Mutations in a nanobody designed against a CHRD domain-containing protein

The target is a CHRD domain-containing protein from Pseudomonadota, and the sequence used may be one domain of it.

Target sequence: MQSRAVSHLMTRLVLVGGALFFSITAHAGEADVVAATATKTGENTYRFDVTVAHDDTGWDHYANVWQVIGPDGAIIGERILAHPHVNEQPFTRSLSGVSIPTDITGVTLRAGDLVHEFGGAELYLELPSEVGQTVTVSD

Starting nanobody: QVQLQESGGGLVQAGGSLRLSCAASGNIYDLNSLGWYRQAPGKEREFVAAINRFGNTEYADSVKGRFTISRDNAKNTVYLQMNSLKPEDTAVYYCASGFNKYWGQGTQVTVSS

A model of the two together, with the target as the first chain:
Amino acid sequence: MQSRAVSHLMTRLVLVGGALFFSITAHAGEADVVAATATKTGENTYRFDVTVAHDDTGWDHYANVWQVIGPDGAIIGERILAHPHVNEQPFTRSLSGVSIPTDITGVTLRAGDLVHEFGGAELYLELPSEVGQTVTVSD
Amino acid sequence: QVQLQESGGGLVQAGGSLRLSCAASGNIYDLNSLGWYRQAPGKEREFVAAINRFGNTEYADSVKGRFTISRDNAKNTVYLQMNSLKPEDTAVYYCASGFNKYWGQGTQVTVSS
């Protein structure tokens, strides 16, 4: 028993209350980009490794694409995410040979899902400047 | 609306070849990605191959080196050339577009031993 235990009981209830809010937010949401790596592979070509998190539930709702977006909003690169990853979350998929003009110095990575499209977290990445260099960003 | 019509399925002996076609129509943005999937009875749907608007291709490991995906943008048609077919390739093959938002009705491929 504790008057302190009553306080810890309220602490436990706060945890339960916090857990209840987390349960509400456990709805299948937007696909989030949680990490990205760019490797410069040529004078104006890059490889991207992009890590996506999404509460995939099956073929009706899963992360289906991620994109490399230029500063003007143009789609520069696009990786099809071919199937649900219900148990492999977060997951990383790569795209090689992405051509980016030399006057573009940074890009945005975004992910889409079958239901919400592109509403989730995005990451901005400054491109590596020398062939063989990598840049990694994460949330 | 997106319309997807598969053709070219059939019965073939192991080691043989088939070429599947998928005629697609609809909004250009919904045809940005085109792909092939397959499903055998009692099994989960399986990715086979996909091609994006930039010509980048992806293949399932089980078909690499045997299958080739290509597209004809003037005809809005995607093809799957299937060589060295095996009995385990037997399935209904589905065309998909719009990053798997839209699906065709499927075409049966049966590979006999």

The site spans strand residues N64, V65, Q67, I76 to I80 and L95, and loop residues W59, Y62, I75, A82, H83, L114 and E117. Numbering is sequential along each chain, without an antibody scheme. All structures and binding changes described here are computed, not measured. Mutations are in the nanobody, and each mutant is made from and compared with the running best, initially the starting design.

The first mutant, S33R, replaces a CDR1 serine that rests against target I80. The calculation strongly disfavors it and finds no reliable binding arrangement. A long, charged arginine probably has too little room beside this hydrophobic residue.

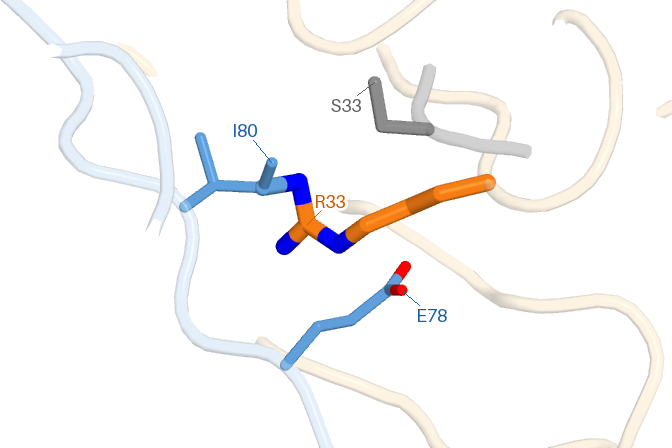
S33R near target E78 and I80, with the old side chain gray, the new one orange and target residues blue. Here and below, any dashes link polar atoms that lie close in one sampled model; the text goes by what most predictions agree on, which may be fewer bonds.

E58W changes a CDR2 glutamate that lies along target R79 and forms a salt bridge with it. The modelled interaction gets much stronger, and this mutant becomes the running best. Tryptophan still meets R79 and also reaches target I80 and L95. Elsewhere, binder N52 gains contact with I80, while binder K101 loses contact with target L114. Covering this nonpolar surface appears to be worth more than the salt bridge.

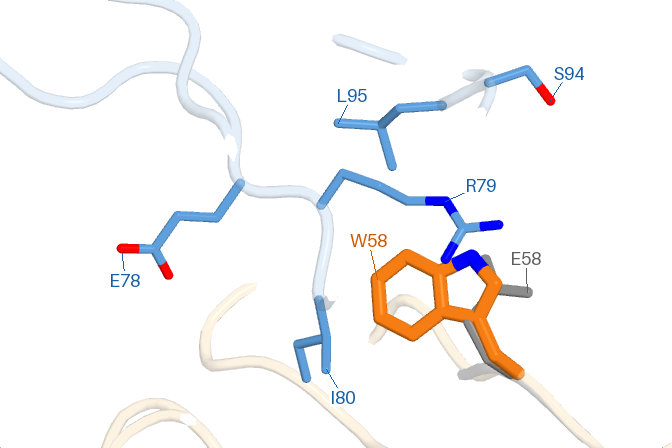
E58W with target R79, I80 and L95.

W58F, F99N and K101R are tested together. W58 covers target R79, I80 and L95. In CDR3, F99 lies against target N64, V65, E78 and I80, its backbone hydrogen-bonded to N64, and K101 pairs with target E117. The result is a large predicted loss, with no dependable model of the complex. Reduced aromatic surface is a plausible cause, though the mutations cannot be separated.

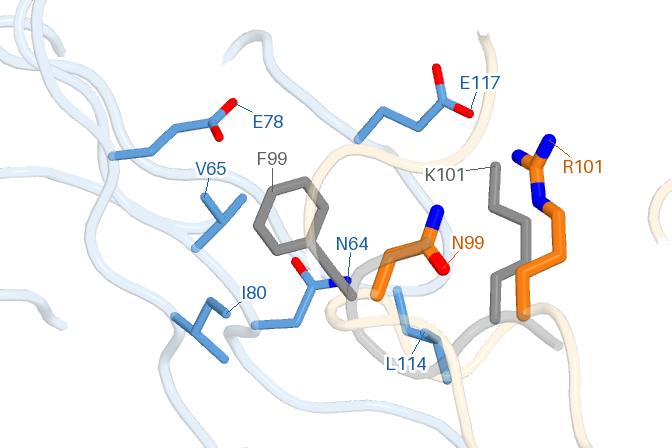
F99N and K101R, overlaid on the earlier pose, with target N64, V65, I80 and E117.

Another mutant combines D30R, N56E and W58E. D30 in CDR1 has no lasting target contact, N56 in CDR2 touches target L95, and W58 spans R79, I80 and L95. By the model, it is far less likely to bind, and its placement is uncertain. Giving up the tryptophan and putting negative charges near a leucine may both contribute.

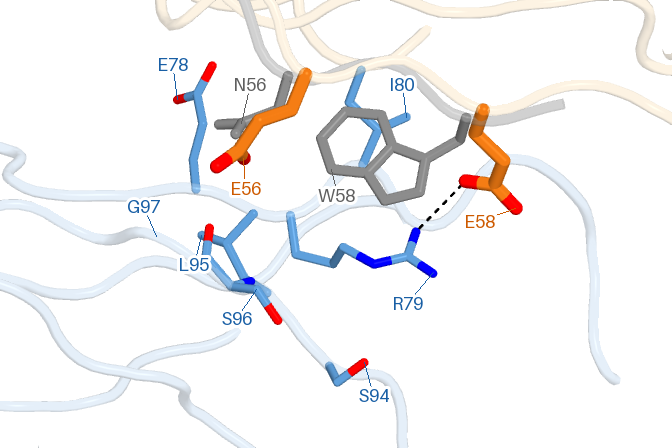
W58E and N56E with target R79, I80 and L95.

F54H alters the CDR2 phenylalanine that lies along target I75, I76, G77 and E78. The modelled interaction gets much weaker, and no trustworthy pose emerges. Histidine is smaller and more polar, which presumably suits this stretch of isoleucines and backbone less well.

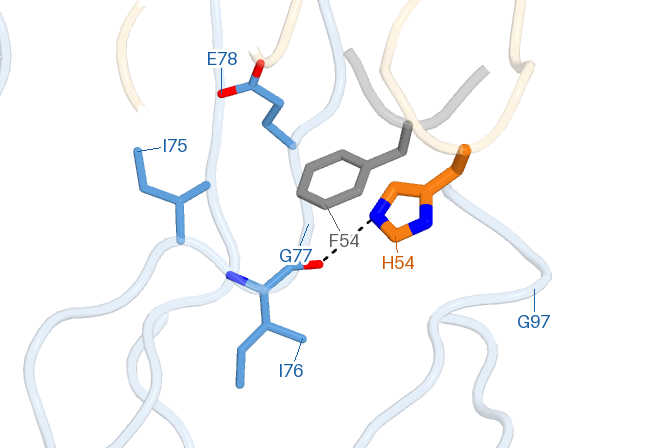
F54H with target I75 to E78.

A50T enlarges a CDR2 alanine in contact with target I80. Predicted binding is essentially unchanged, and the running best stays. Threonine keeps the same contact, suggesting that a small branched side chain fits here but adds little alone.

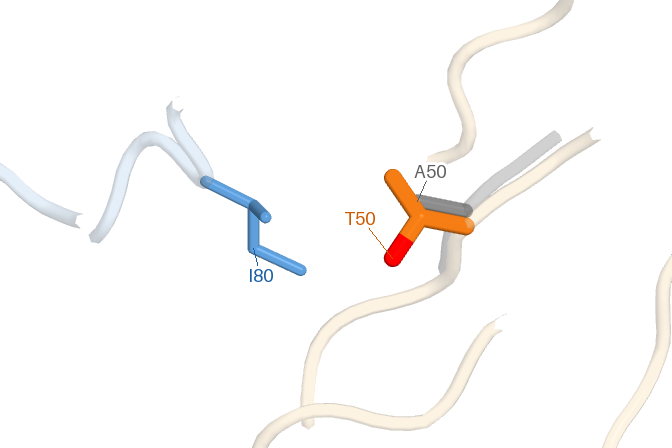
A50T with target I80.

R53Y, F54G and N100S together replace a CDR2 arginine paired with target E78, the ring along I75 to E78, and a CDR3 asparagine hydrogen-bonded to target Y62 and the A82 backbone. This combination is heavily disfavored by the calculation, which cannot place it with confidence. Removing the ring would fit the F54H result, but the missing charge or the shorter residue at 100 could also matter.

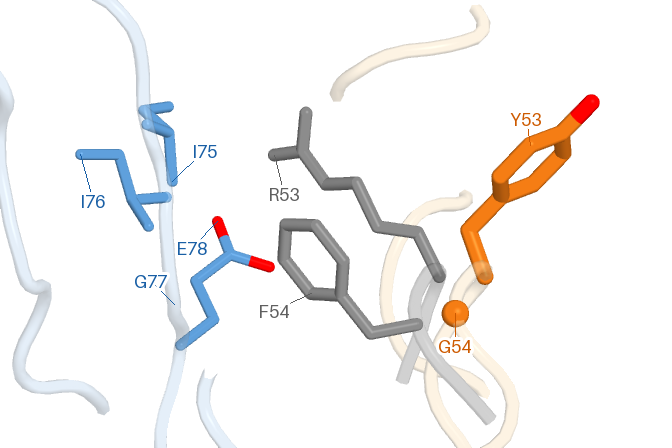
F54G and R53Y, overlaid on the earlier pose, with target I75 to E78.

S33G removes the serine side chain that sits against target I80. The mutant is more likely to bind, by the model, and becomes the running best. Glycine only grazes I80, so added contact does not explain the gain. Taken with S33R, the result suggests that this position is crowded or benefits from a flexible backbone.

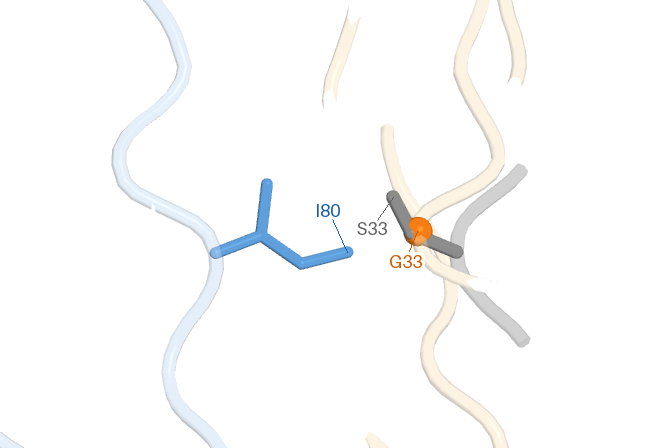
S33G with target I80.

F54Y adds a hydroxyl to the ring lying along target I75 to E78. A large predicted loss follows. Tyrosine stays against I76, G77 and E78, but its nonpolar contact with I75 gives way to a hydrogen bond with that residue's backbone. The new bond may not repay the cost of taking the hydroxyl out of water. As with histidine, a more polar ring fares worse.

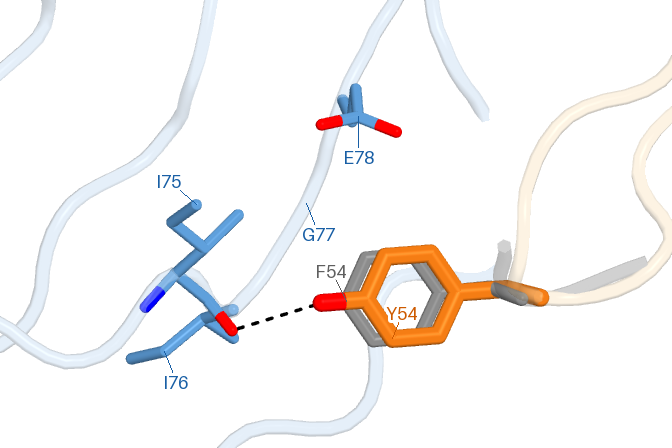
F54Y with target I75 to E78.

F99E puts a carboxylate in place of the ring that contacts target N64, V65, E78 and I80. The calculation finds this far less favorable and settles on no reliable pose. Glutamate probably covers V65 and I80 poorly and may be repelled by E78.

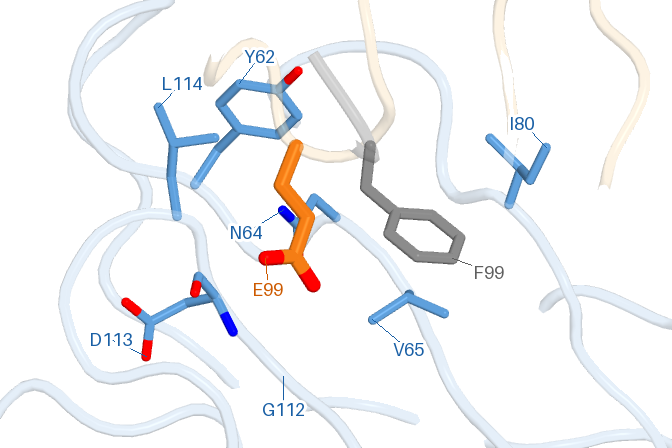
F99E, overlaid on the earlier pose, with target N64, V65 and I80.

A50P, R53G and F99Q change the alanine at target I80, the arginine paired with E78, and the ring across N64, V65, E78 and I80. The modelled interaction weakens sharply. Proline still touches I80, but glycine makes no steady contact. Glutamine keeps the backbone bond, adds a side-chain hydrogen bond to N64 and touches V65, yet misses E78 and I80. Binder framework residue Y37 also loses its hydrogen bond to the target A82 backbone. These combined losses probably outweigh the added bond.

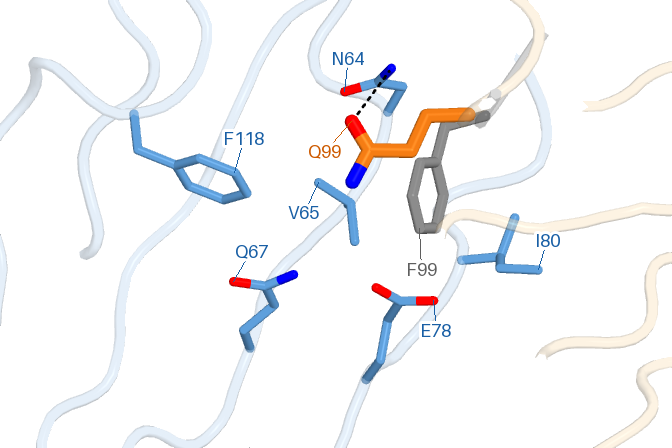
F99Q with target N64, V65, E78 and I80.

L34A, R53E and K101P affect a CDR1 leucine that just brushes target I80 and the residues forming salt bridges to target E78 and E117. By the model, binding becomes much less likely, with no well-defined complex. Charge reversal opposite E78 is one possible cause, as are proline's constraint on CDR3 and a cavity left by the leucine.

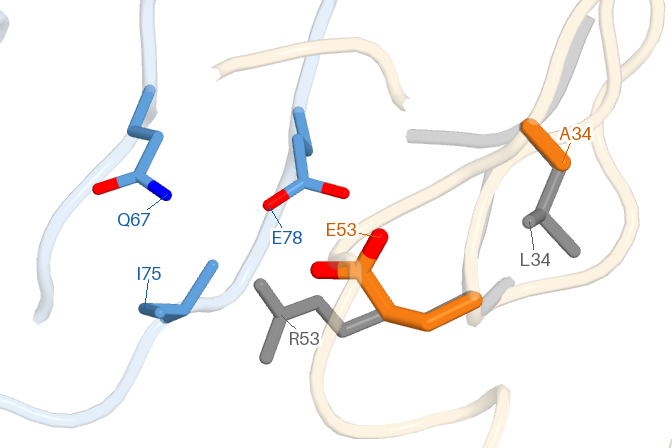
R53E and L34A, overlaid on the earlier pose, with target Q67, I75 and E78.

A50T, F99Y and N100A modify the alanine at target I80, the ring across N64, V65, E78 and I80, and the asparagine bonded to Y62 and A82. The calculation favors this mutant, and all three mutations pass into the running best. Threonine still meets I80, and tyrosine keeps the phenylalanine's contacts while adding a hydrogen bond to E78. Alanine gives up the asparagine's bonds and only skims target Y62 and L114.

Elsewhere, binder F47, N52 and K101 gain contact with target H83, E78 and L114, respectively, while Y37 loses its bond to A82. The tyrosine hydroxyl plausibly helps, and A50T was neutral alone, but no single mutation can be credited.

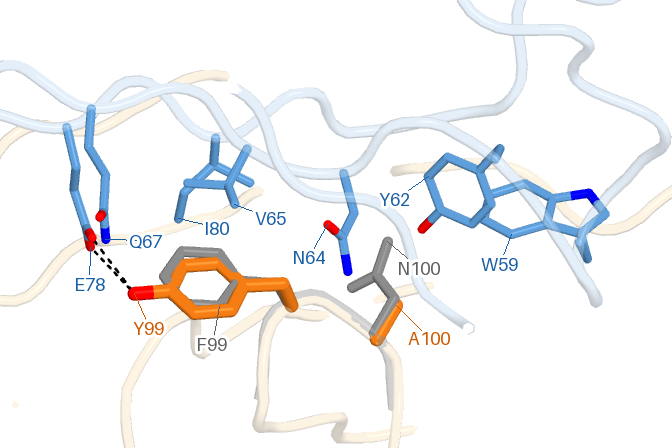
F99Y and N100A with target Y62, N64, V65, E78 and I80.

Y99P replaces the tyrosine that covers target N64, V65, E78 and I80 and hydrogen-bonds to N64 and E78. The predicted loss is large. Proline touches N64 and makes a backbone bond to target Y62 instead. Y37 regains its bond to A82, but binder N52 and R53 lose close packing with E78. Lacking both an aromatic ring and a backbone NH, proline probably cannot anchor the loop in the same way.

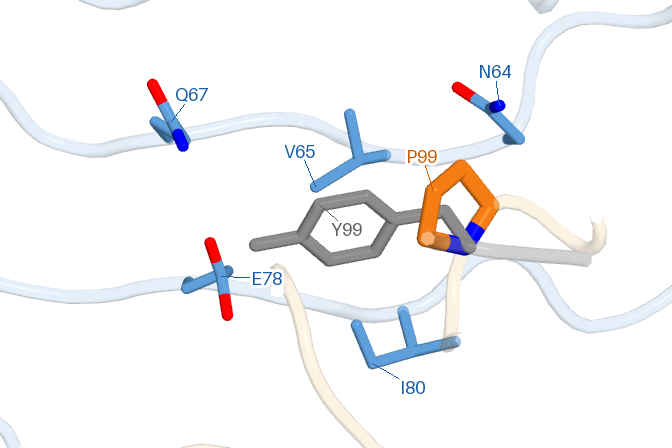
Y99P with target N64, V65, E78 and I80.

T50A, W58E and Y99F restore the starting residues where threonine meets target I80, tryptophan covers R79, I80 and L95, and tyrosine bonds to E78. The modelled interaction gets far weaker. Alanine keeps the I80 contact, glutamate recovers the R79 salt bridge but misses I80 and L95, and phenylalanine keeps tyrosine's contacts except the hydrogen bond to E78. Binder F47 leaves H83, and R53 loses its close packing with E78. Given the E58W result, removing tryptophan likely accounts for part of the loss.

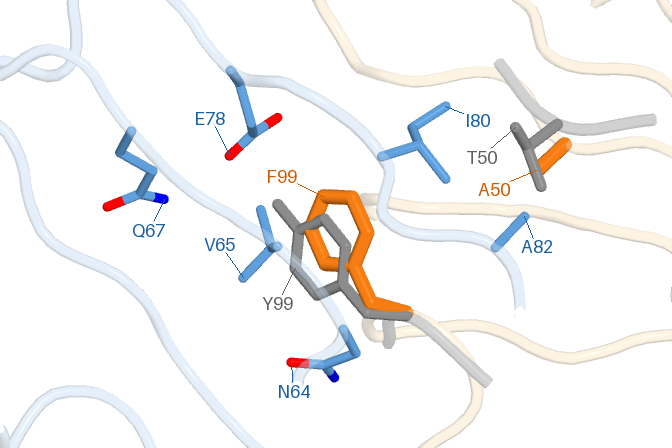
Y99F and T50A with target N64, V65, E78 and I80.

W58E, Y99F and A100N replace the same tryptophan and tyrosine, along with the alanine that skims target Y62 and L114. The calculation disfavors this mutant, though more moderately than the preceding one. Positions 58 and 99 shed the same contacts as before. Asparagine again bonds to Y62 and A82, Y37 regains its contact and bond with A82, and K101 leaves L114. The restored bonds may soften the loss, but the two mutants also differ at position 50.

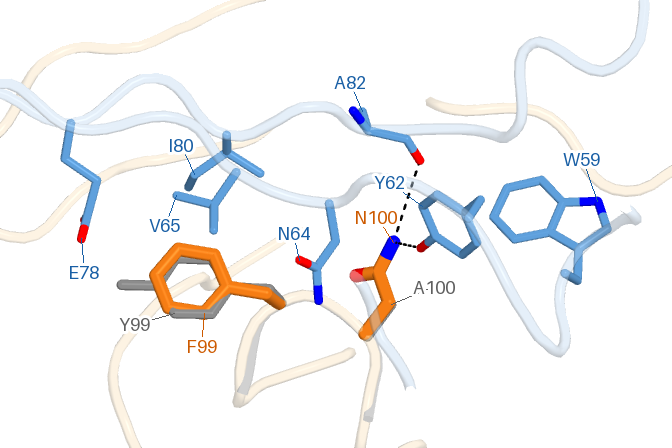
Y99F and A100N with target Y62, N64, E78 and A82.

Y99E exchanges the ring over target N64, V65, E78 and I80, hydroxyl included, for an acidic side chain. The mutant is much less likely to bind, by the model, and has no credible pose. As with F99E, lost nonpolar cover and repulsion from E78 are likely reasons.

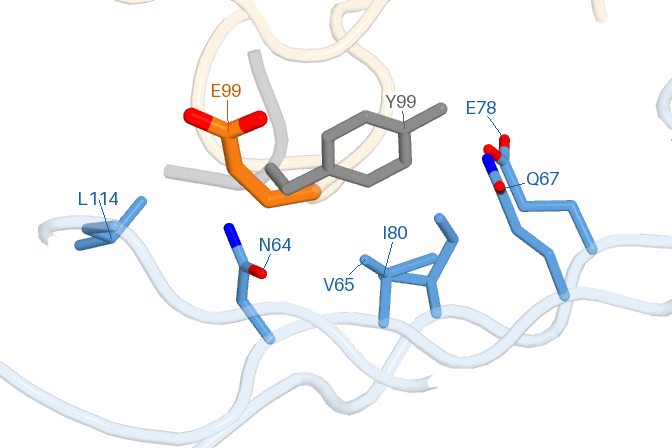
Y99E with target N64, V65, E78 and I80.

The best design overall carries S33G, A50T, E58W, F99Y and N100A. It shows a large predicted gain over the start, and its interface is modelled with confidence.

Final nanobody: QVQLQESGGGLVQAGGSLRLSCAASGNIYDLNGLGWYRQAPGKEREFVATINRFGNTWYADSVKGRFTISRDNAKNTVYLQMNSLKPEDTAVYYCASGYAKYWGQGTQVTVSS

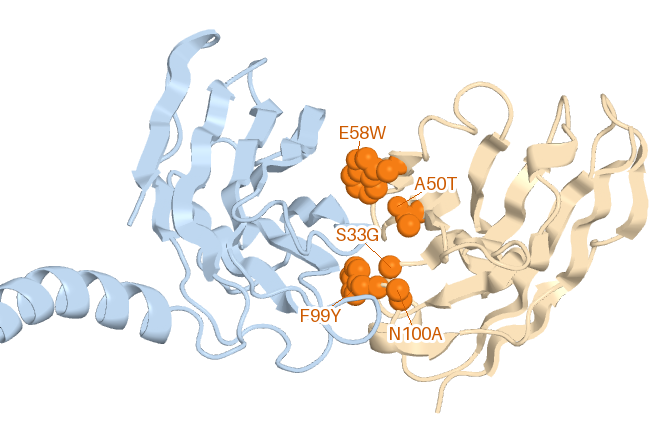
The final complex, with the target pale blue, the binder pale orange and side chains that differ from the start as orange spheres.

The predictions favor a binder that lays aromatic rings along the target's I75 to I80 stretch and its neighbors. Binder position 58 does best with tryptophan over R79, I80 and L95, position 54 with phenylalanine along I75 to E78, and position 99 with tyrosine or phenylalanine across N64, V65, E78 and I80. Beside I80, small residues are preferred: glycine at 33, and alanine or threonine at 50. Alanine is tolerated at 100 in the final combination.

The favored design also keeps binder R53 and K101 opposite target E78 and E117, although neither was mutated alone. Its untested contacts include N52 bonding to the E78 backbone, and framework Y37, R45 and F47 meeting target W59, A82 and H83. The calculations argue against arginine at 33, polar rings at 54, glutamate at 58, and glutamate or proline at 99. At this site, a salt bridge or hydrogen bond is not predicted to make up for lost nonpolar contact.